Mutational analysis of a minibinder against a hydroxymyristoyl-ACP dehydratase

The site on the hydroxymyristoyl-ACP dehydratase of a Myxococcales bacterium posed a problem of mixed chemistry: valine, leucine and proline side chains lay among arginines and exposed backbone groups. A 63-residue helical minibinder had to cover this nonpolar surface while accommodating its polar neighbours. All structures and binding outcomes described here were computed, and none was measured experimentally.

Target sequence: MSAPLRRDFPTGAPRRERDDDRERVTVAVEVPADMLYFSGHFPGYPILPGVAQLVPLVVGQIRGAWADLERPRRLSRLKFRQPIFPGAQLELQLERRGDAARVQFRLLRDGRTCSEGAVDYTPAAA

Starting binder sequence: MSKIQEVFEELFGGLINEEQLKKIKSFEDAEKYLREHFSDLFTEEELEEAIIFLKSVYKEIYS

The predicted pose of the binder on its target:
Amino acid sequence: MSAPLRRDFPTGAPRRERDDDRERVTVAVEVPADMLYFSGHFPGYPILPGVAQLVPLVVGQIRGAWADLERPRRLSRLKFRQPIFPGAQLELQLERRGDAARVQFRLLRDGRTCSEGAVDYTPAAA
Amino acid sequence: MSKIQEVFEELFGGLINEEQLKKIKSFEDAEKYLREHFSDLFTEEELEEAIIFLKSVYKEIYS
């Protein structure tokens, strides 16, 4: 029987800041080597797949930060600038203006951007 | 490499080898591959989100 692989990213407590109409959420993120996203496909060259950054991590943290943002509708301005390897220590930055149905994200390692973009949401029912 | 293959590789690189990537020739192929091969990796909700993001990136870059 194999041990279950880790699905969830370990995260620190979110730090929330507000400046004018902007709200910024910052989260420390760890990428342990035993995450399921590293198993099976490229055992000699493991990188954190872009989709794992976008869906379980980014969308997951947005849902935790803003309960009114339920279903993502669109991804835009996506850029992957640096690969993320097992053991990485990251900072996720989320930014939302007012009650907009759009969140900008940036995932950093040592102050350098690894990935960035924006997620549009279907607004929650009024 | 086709446009859908380029977008698929950008999002799912590290999860698909080159031989399997070459079999993705349409958005329908990409969606089918996701549902058939990544159900252990992602929940059903996460698969739907991944499909939405695949479509978004494809439309933005290659429309």

Each candidate was derived from, and compared with, the best design so far, termed the incumbent. All mutations were in the binder, and target residues are identified as such.

1. With threonine in place of Asn17, leucine in place of Phe27 and glutamine in place of Glu46, predicted affinity rose. Gln46, in helix 4, still lay against target Val55 but gave up the salt bridge to target Arg7. Loop residue 17 lost contact with target Phe42, binder Phe42 left target Tyr37, and position 27 made no lasting contact. A neutral amide may have suited the nonpolar valine, although no mutation was isolated. This candidate became the incumbent, carrying all three mutations forward.

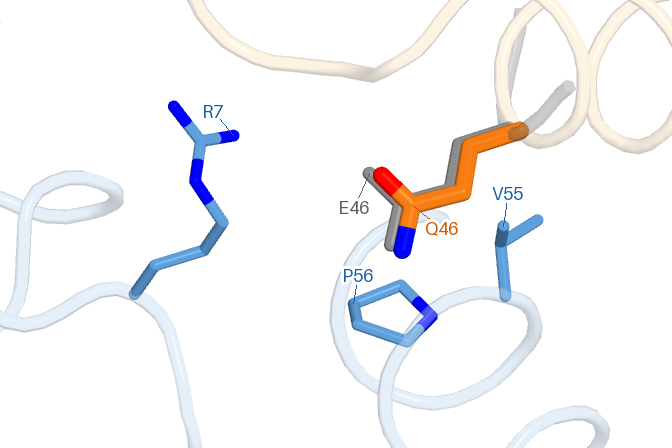
Glutamine in place of Glu46 near target Arg7, Val55 and Pro56, with the old side chain gray, the new one orange and target residues blue. In every panel, a dashed line is a polar contact in that particular model; the text follows the consensus of the predictions, so the two can differ.

2. Phenylalanine in place of Leu15, tyrosine in place of Ile52 and leucine in place of Ser56 were predicted to impair binding severely. No reliable complex emerged. The original residues had met target Pro49, Arg73 and Arg74/Leu75, respectively. Added bulk may have crowded these sites, and leucine could not reproduce serine's hydrogen bond to the target Leu75 backbone.

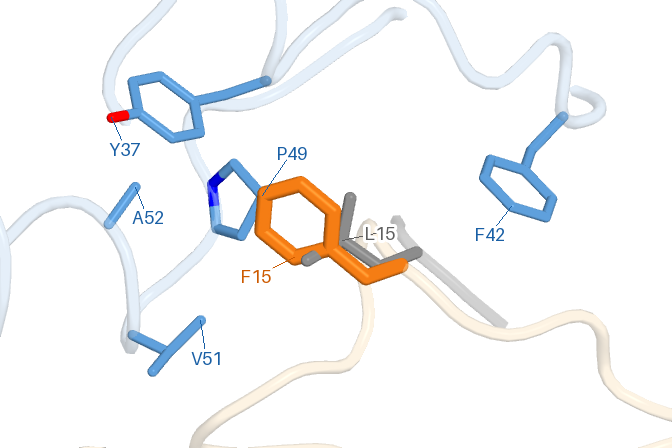
Phenylalanine in place of Leu15, overlaid on the earlier pose, near target Phe42, Pro49 and Val51.

3. Alanine in place of Leu11, glycine in place of Glu45 and lysine in place of Glu49 sent computed binding sharply down. The binder's placement became uncertain. Leu11, in helix 1, had rested on target Phe80 while its backbone hydrogen-bonded to target Gly50 and Val51, and both glutamates had paired with target Arg63. Lost packing, charge reversal and a helix-weakening glycine were all plausible causes.

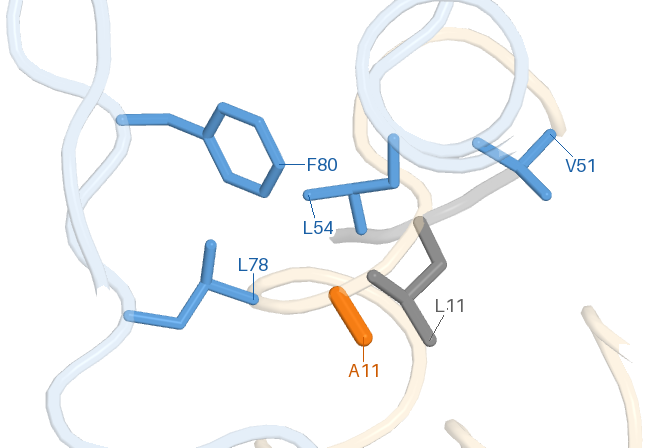
Alanine in place of Leu11, near target Val51, Leu54, Leu78 and Phe80.

4. Phenylalanine in place of Glu9, alanine in place of Glu10 and asparagine in place of His37 were predicted to be neutral together. Positions 9 and 37 stayed off the interface. Glu10 had leaned on target Phe80, whereas alanine only grazed it and target Gly50, suggesting that this side chain contributed little. The incumbent was retained.

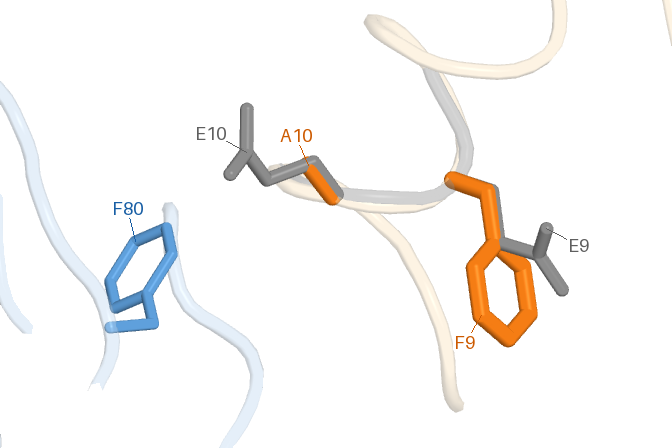
Alanine in place of Glu10 and phenylalanine in place of Glu9, with target Phe80.

5. Predicted affinity fell with alanine in place of Glu10, leucine in place of Phe12 and valine in place of Glu49. Contacts with target Phe80 and Val51 persisted. Val49 still met target Val55 and Pro72 but could not pair with target Arg63, and binder Phe53 lost target Val55. Since Ala10 had been tolerated earlier, the missing charge or the missing ring was the likelier cause.

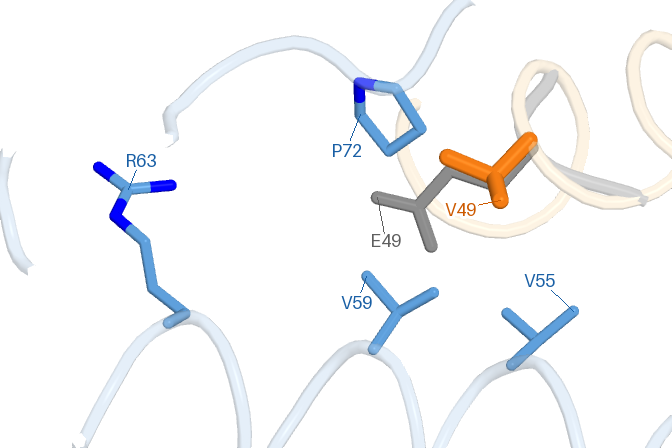
Valine in place of Glu49, near target Val55, Val59, Arg63 and Pro72.

6. Aspartate in place of Glu48, serine in place of Ala50 and isoleucine in place of Phe53 were predicted to be deleterious. From helix 4, Phe53 had filled a hydrophobic pocket formed by target Leu54, Val55, Val59, Pro72, Leu75 and Val119. The shorter isoleucine reached only target Leu54, which probably explained the decline. Position 48 remained out of contact, and position 50 still just brushed target Val51 and Val55.

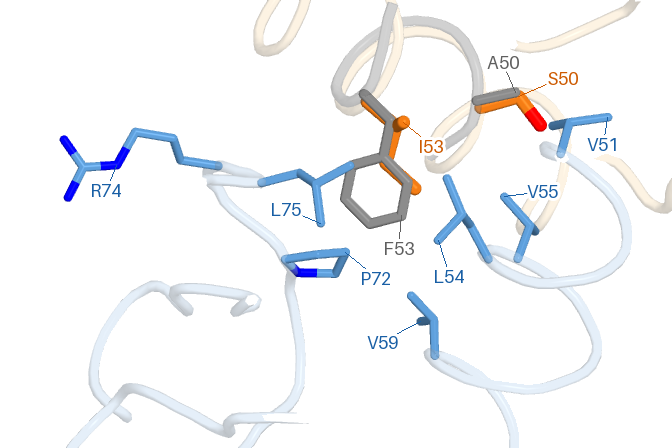
Isoleucine in place of Phe53 and serine in place of Ala50, near target Val51, Leu54, Val55, Val59, Pro72 and Leu75.

7. Arginine in place of Glu10, glutamine in place of Glu45 and serine in place of Ala50 left computed binding essentially unchanged. Arg10 kept target Phe80 and added packing and a hydrogen bond to the backbone at target Leu78. Gln45 lost the salt bridge to target Arg63, and Ser50 stayed marginal. Either gain and loss cancelled or neither mattered much, and the incumbent stood.

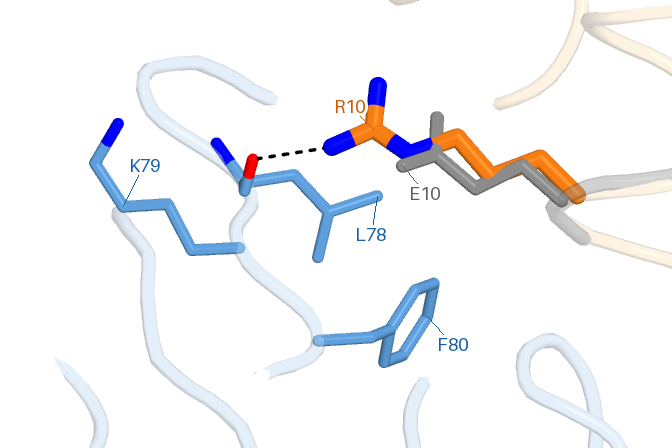
Arginine in place of Glu10, near target Leu78, Lys79 and Phe80.

8. A large drop in predicted affinity followed tryptophan in place of Phe12, methionine in place of Phe42 and valine in place of Ile52. Binder Phe42, in a loop, had covered target Val51 and Pro56, but methionine reached only the valine. Trp12 and Val52 kept their partners, target Val51 and Arg73. Poorer shape complementarity was a possible explanation, although the lost contact alone seemed modest for such a decline.

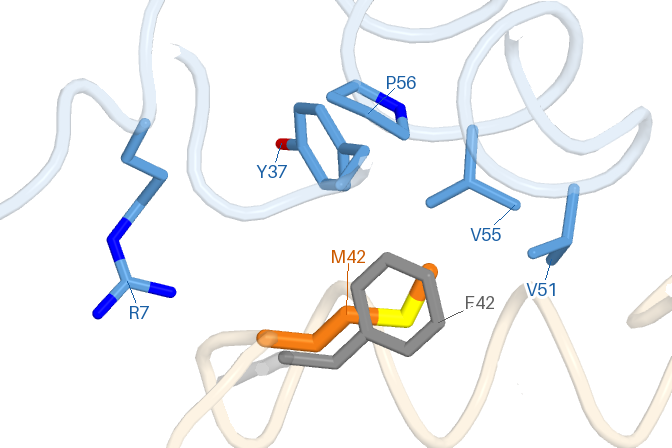
Methionine in place of binder Phe42, near target Tyr37, Val51, Val55 and Pro56.

9. Isoleucine in place of Glu10, leucine in place of Phe53 and asparagine in place of Ser56 were predicted to be strongly deleterious. The complex could not be modelled with confidence. Leucine may have underfilled the hydrophobic pocket, and asparagine may have been too long for serine's hydrogen bond to target Leu75. Position 10, beside target Phe80, had previously tolerated change.

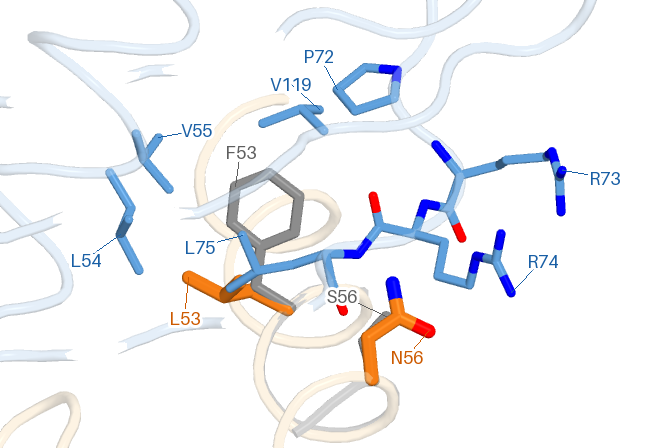
Leucine in place of Phe53 and asparagine in place of Ser56, overlaid on the earlier pose, near target Leu54, Val55, Arg74 and Leu75.

10. Computed binding went down steeply with methionine in place of Gly14, methionine in place of Gln46 and asparagine in place of Val57. Each gained contacts: Met14 with target Pro83, Met46 with target Arg7 and Pro56, and Asn57 with target Arg74 and the Leu75 backbone. However, binder Leu11 lost its backbone hydrogen bonds to target Gly50 and Val51, and Glu10 left target Phe80. The new contacts apparently did not offset a displaced helix 1.

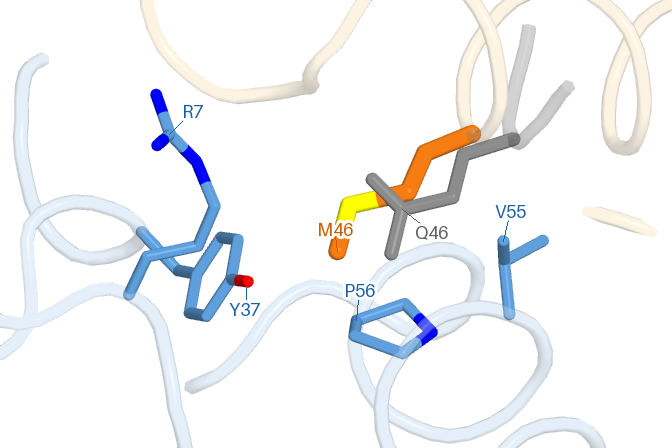
Methionine in place of Gln46, near target Arg7, Tyr37, Val55 and Pro56.

11. Valine in place of Gly14, leucine in place of Thr17 and glutamate in place of Leu41 greatly lowered predicted affinity. No dependable binding mode was found. Leu41 had nestled against target Leu36 and Tyr37, a poor setting for a carboxylate despite nearby target Arg7. Valine may also have strained the loop at Gly14, while Thr17 had no lasting contact to lose.

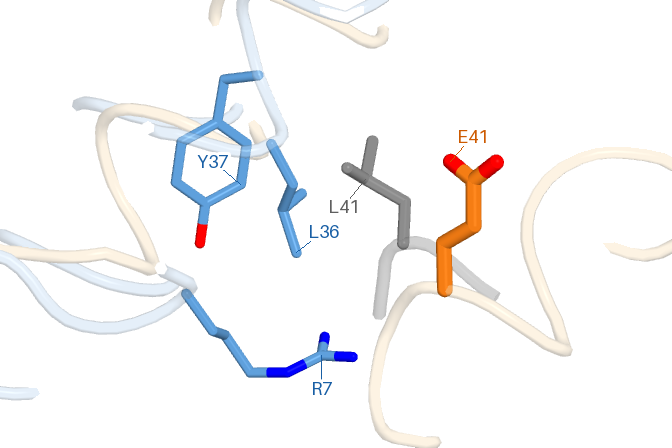
Glutamate in place of Leu41, overlaid on the earlier pose, near target Arg7, Leu36 and Tyr37.

12. Glutamine in place of Glu10, glutamine in place of Phe12 and lysine in place of Glu49 were predicted to impair binding markedly. Gln10 stayed on target Phe80, but Gln12 abandoned target Val51. Lys49 added contact with target Val59 while replacing the salt bridge to target Arg63 with a like charge. Binder Asp40 also lost its backbone hydrogen bond to target Arg7. Both hydrophobic and electrostatic complementarity probably suffered.

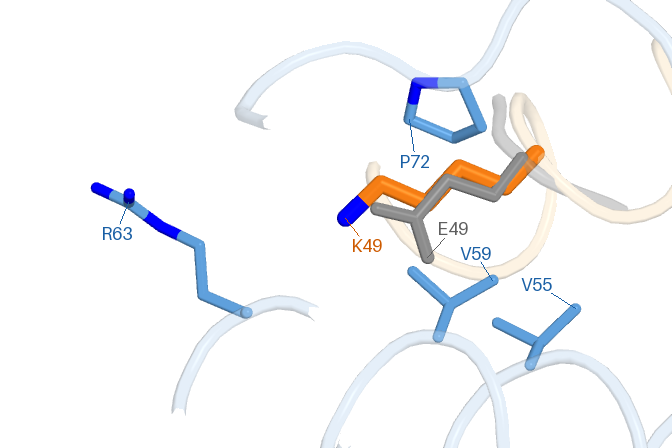
Lysine in place of Glu49, near target Val55, Val59, Arg63 and Pro72.

13. With phenylalanine in place of Glu45, arginine in place of Glu49 and aspartate in place of Glu60, predicted affinity fell sharply. The binder's position was left unresolved. Target Arg63 lost its acidic partners and may have been repelled by Arg49. The shorter Asp60 may also have missed the target Arg77 backbone, to which glutamate had hydrogen-bonded.

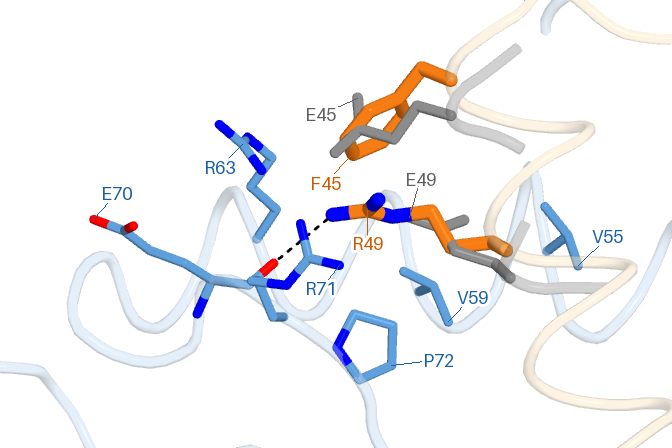
Arginine in place of Glu49 and phenylalanine in place of Glu45, near target Val55, Arg63, Glu70 and Pro72.

14. Computed binding went down with valine in place of Glu10, methionine in place of Gly14 and isoleucine in place of Glu49. Val10 gained a backbone hydrogen bond to target Gly50, Met14 spread over target Phe42, Tyr45 and Ile47, and Ile49 reached target Val59. Against this, position 49 lost its salt bridge and binder Glu60 left target Ser76. Extra nonpolar contact appeared insufficient compensation.

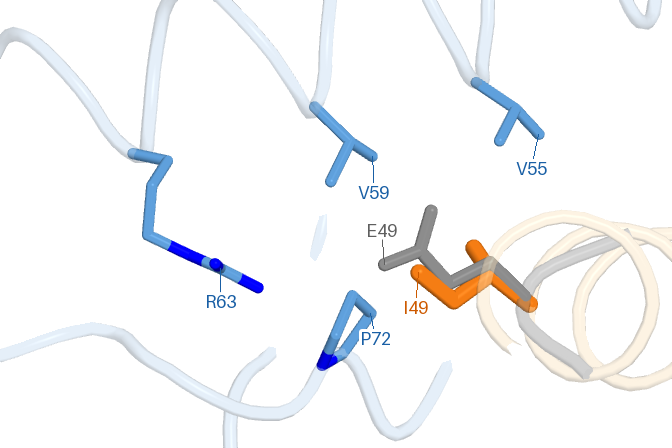
Isoleucine in place of Glu49, near target Val55, Val59, Arg63 and Pro72.

15. Alanine in place of Gly14, leucine in place of Glu49 and tyrosine in place of Phe53 were predicted to be highly deleterious. No convincing complex was obtained, so any explanation was tentative. Tyrosine would have brought a hydroxyl into the nonpolar pocket, leucine could not pair with target Arg63, and alanine would have restricted the glycine loop.

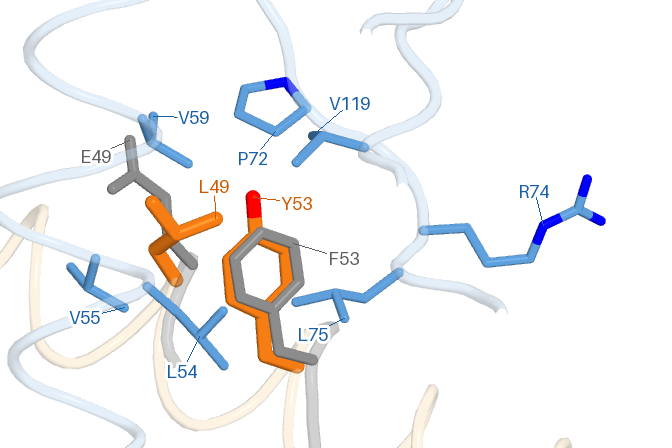
Tyrosine in place of Phe53 and leucine in place of Glu49, near target Leu54, Val55, Val59, Pro72 and Val119.

16. Valine in place of Glu10, phenylalanine in place of Gly14 and valine in place of Leu15 caused a steep fall in computed binding. Val10 kept target Phe80, Phe14 met target Ile47, and Val15 added target Phe42 to its contact with target Pro49. These contacts did not explain the outcome. Every replacement of Gly14 accompanied a decline, suggesting that the loop needed glycine's conformational freedom.

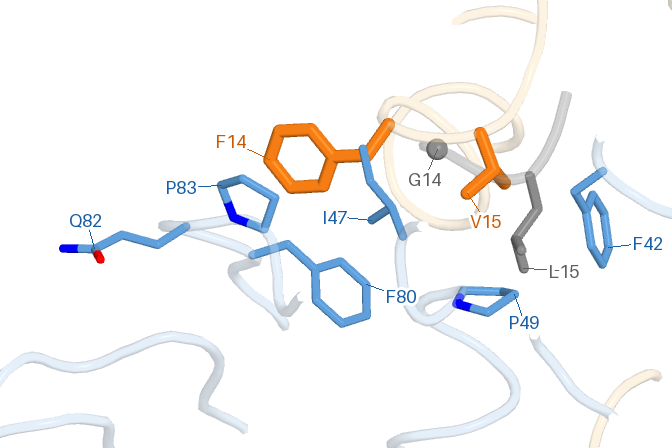
Valine in place of Leu15 and phenylalanine in place of Gly14, with the old binder overlaid on the new pose, near target Phe42, Ile47 and Pro49.

17. Predicted affinity declined with aspartate in place of Glu10, alanine in place of Ile16 and leucine in place of Glu49. Positions 10 and 16 changed little at the interface, and Leu49 gained target Val59. Its link to target Arg63 was lost, however, as was the hydrogen bond from the binder Asp40 backbone to target Arg7. Packing again seemed a poor substitute for polar pairing.

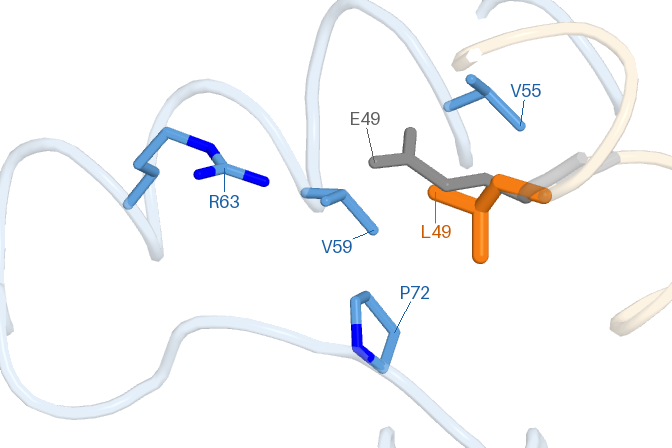
Leucine in place of Glu49, near target Val55, Val59, Arg63 and Pro72.

18. Phenylalanine in place of Tyr33, isoleucine in place of Leu34 and glutamine in place of Tyr62 were predicted to improve binding. None of these positions, in helices 3 and 4, had lasting contact with the target before or after. An effect on the binder's own fold was possible, but the contacts offered no explanation. This candidate became the incumbent.

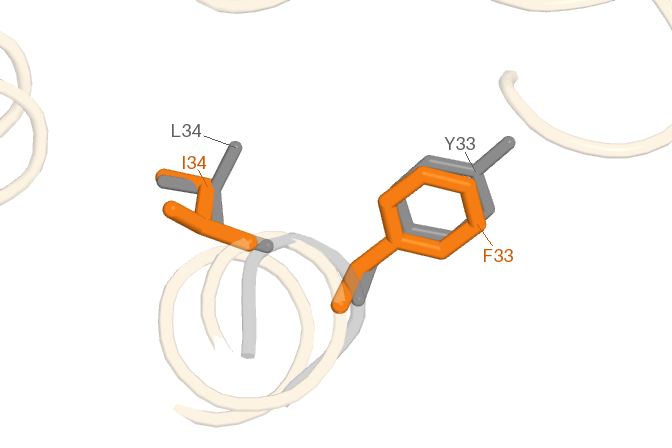
Phenylalanine in place of Tyr33 and isoleucine in place of Leu34, with no target residue close enough to be drawn.

Candidate 18 was the best design overall, combining Thr17, Leu27 and Gln46 with Phe33, Ile34 and Gln62. Its interface was modelled with confidence, and its predicted binding was far better than that of the starting design.

Final binder sequence: MSKIQEVFEELFGGLITEEQLKKIKSLEDAEKFIREHFSDLFTEEQLEEAIIFLKSVYKEIQS

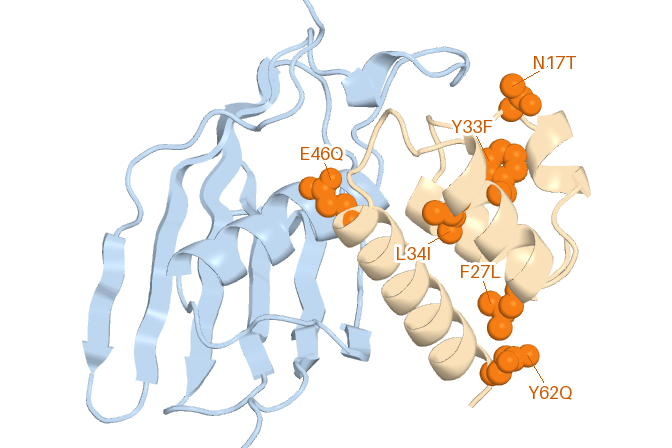
The final complex, with the target pale blue, the binder pale orange and side chains differing from the start as orange spheres.

Because mutations were made in groups, preferences at single positions remained inferences. The predictions favored phenylalanine at binder position 53, filling the pocket between target Leu54 and Val119, over aliphatic or hydroxyl-bearing alternatives. They also favored retaining the binder's other nonpolar contacts: Leu11 on target Phe80, Phe12 and Phe42 on target Val51, Leu15 on target Pro49, Leu41 on target Leu36 and Tyr37, and Ile52 on target Arg73.

Among polar features, the predictions favored hydrogen bonds to the target backbone from the binder's Leu11 backbone, small Ser56 and long Glu60. Neutral glutamine suited position 46, whereas position 10 was comparatively permissive. Glutamate was preferred at position 49, near target Arg63, although only Glu45 retained that salt bridge in the final model. The changes to avoid were a basic or purely hydrophobic residue at 49, a charge at 41 and any side chain at Gly14, even one that added contacts.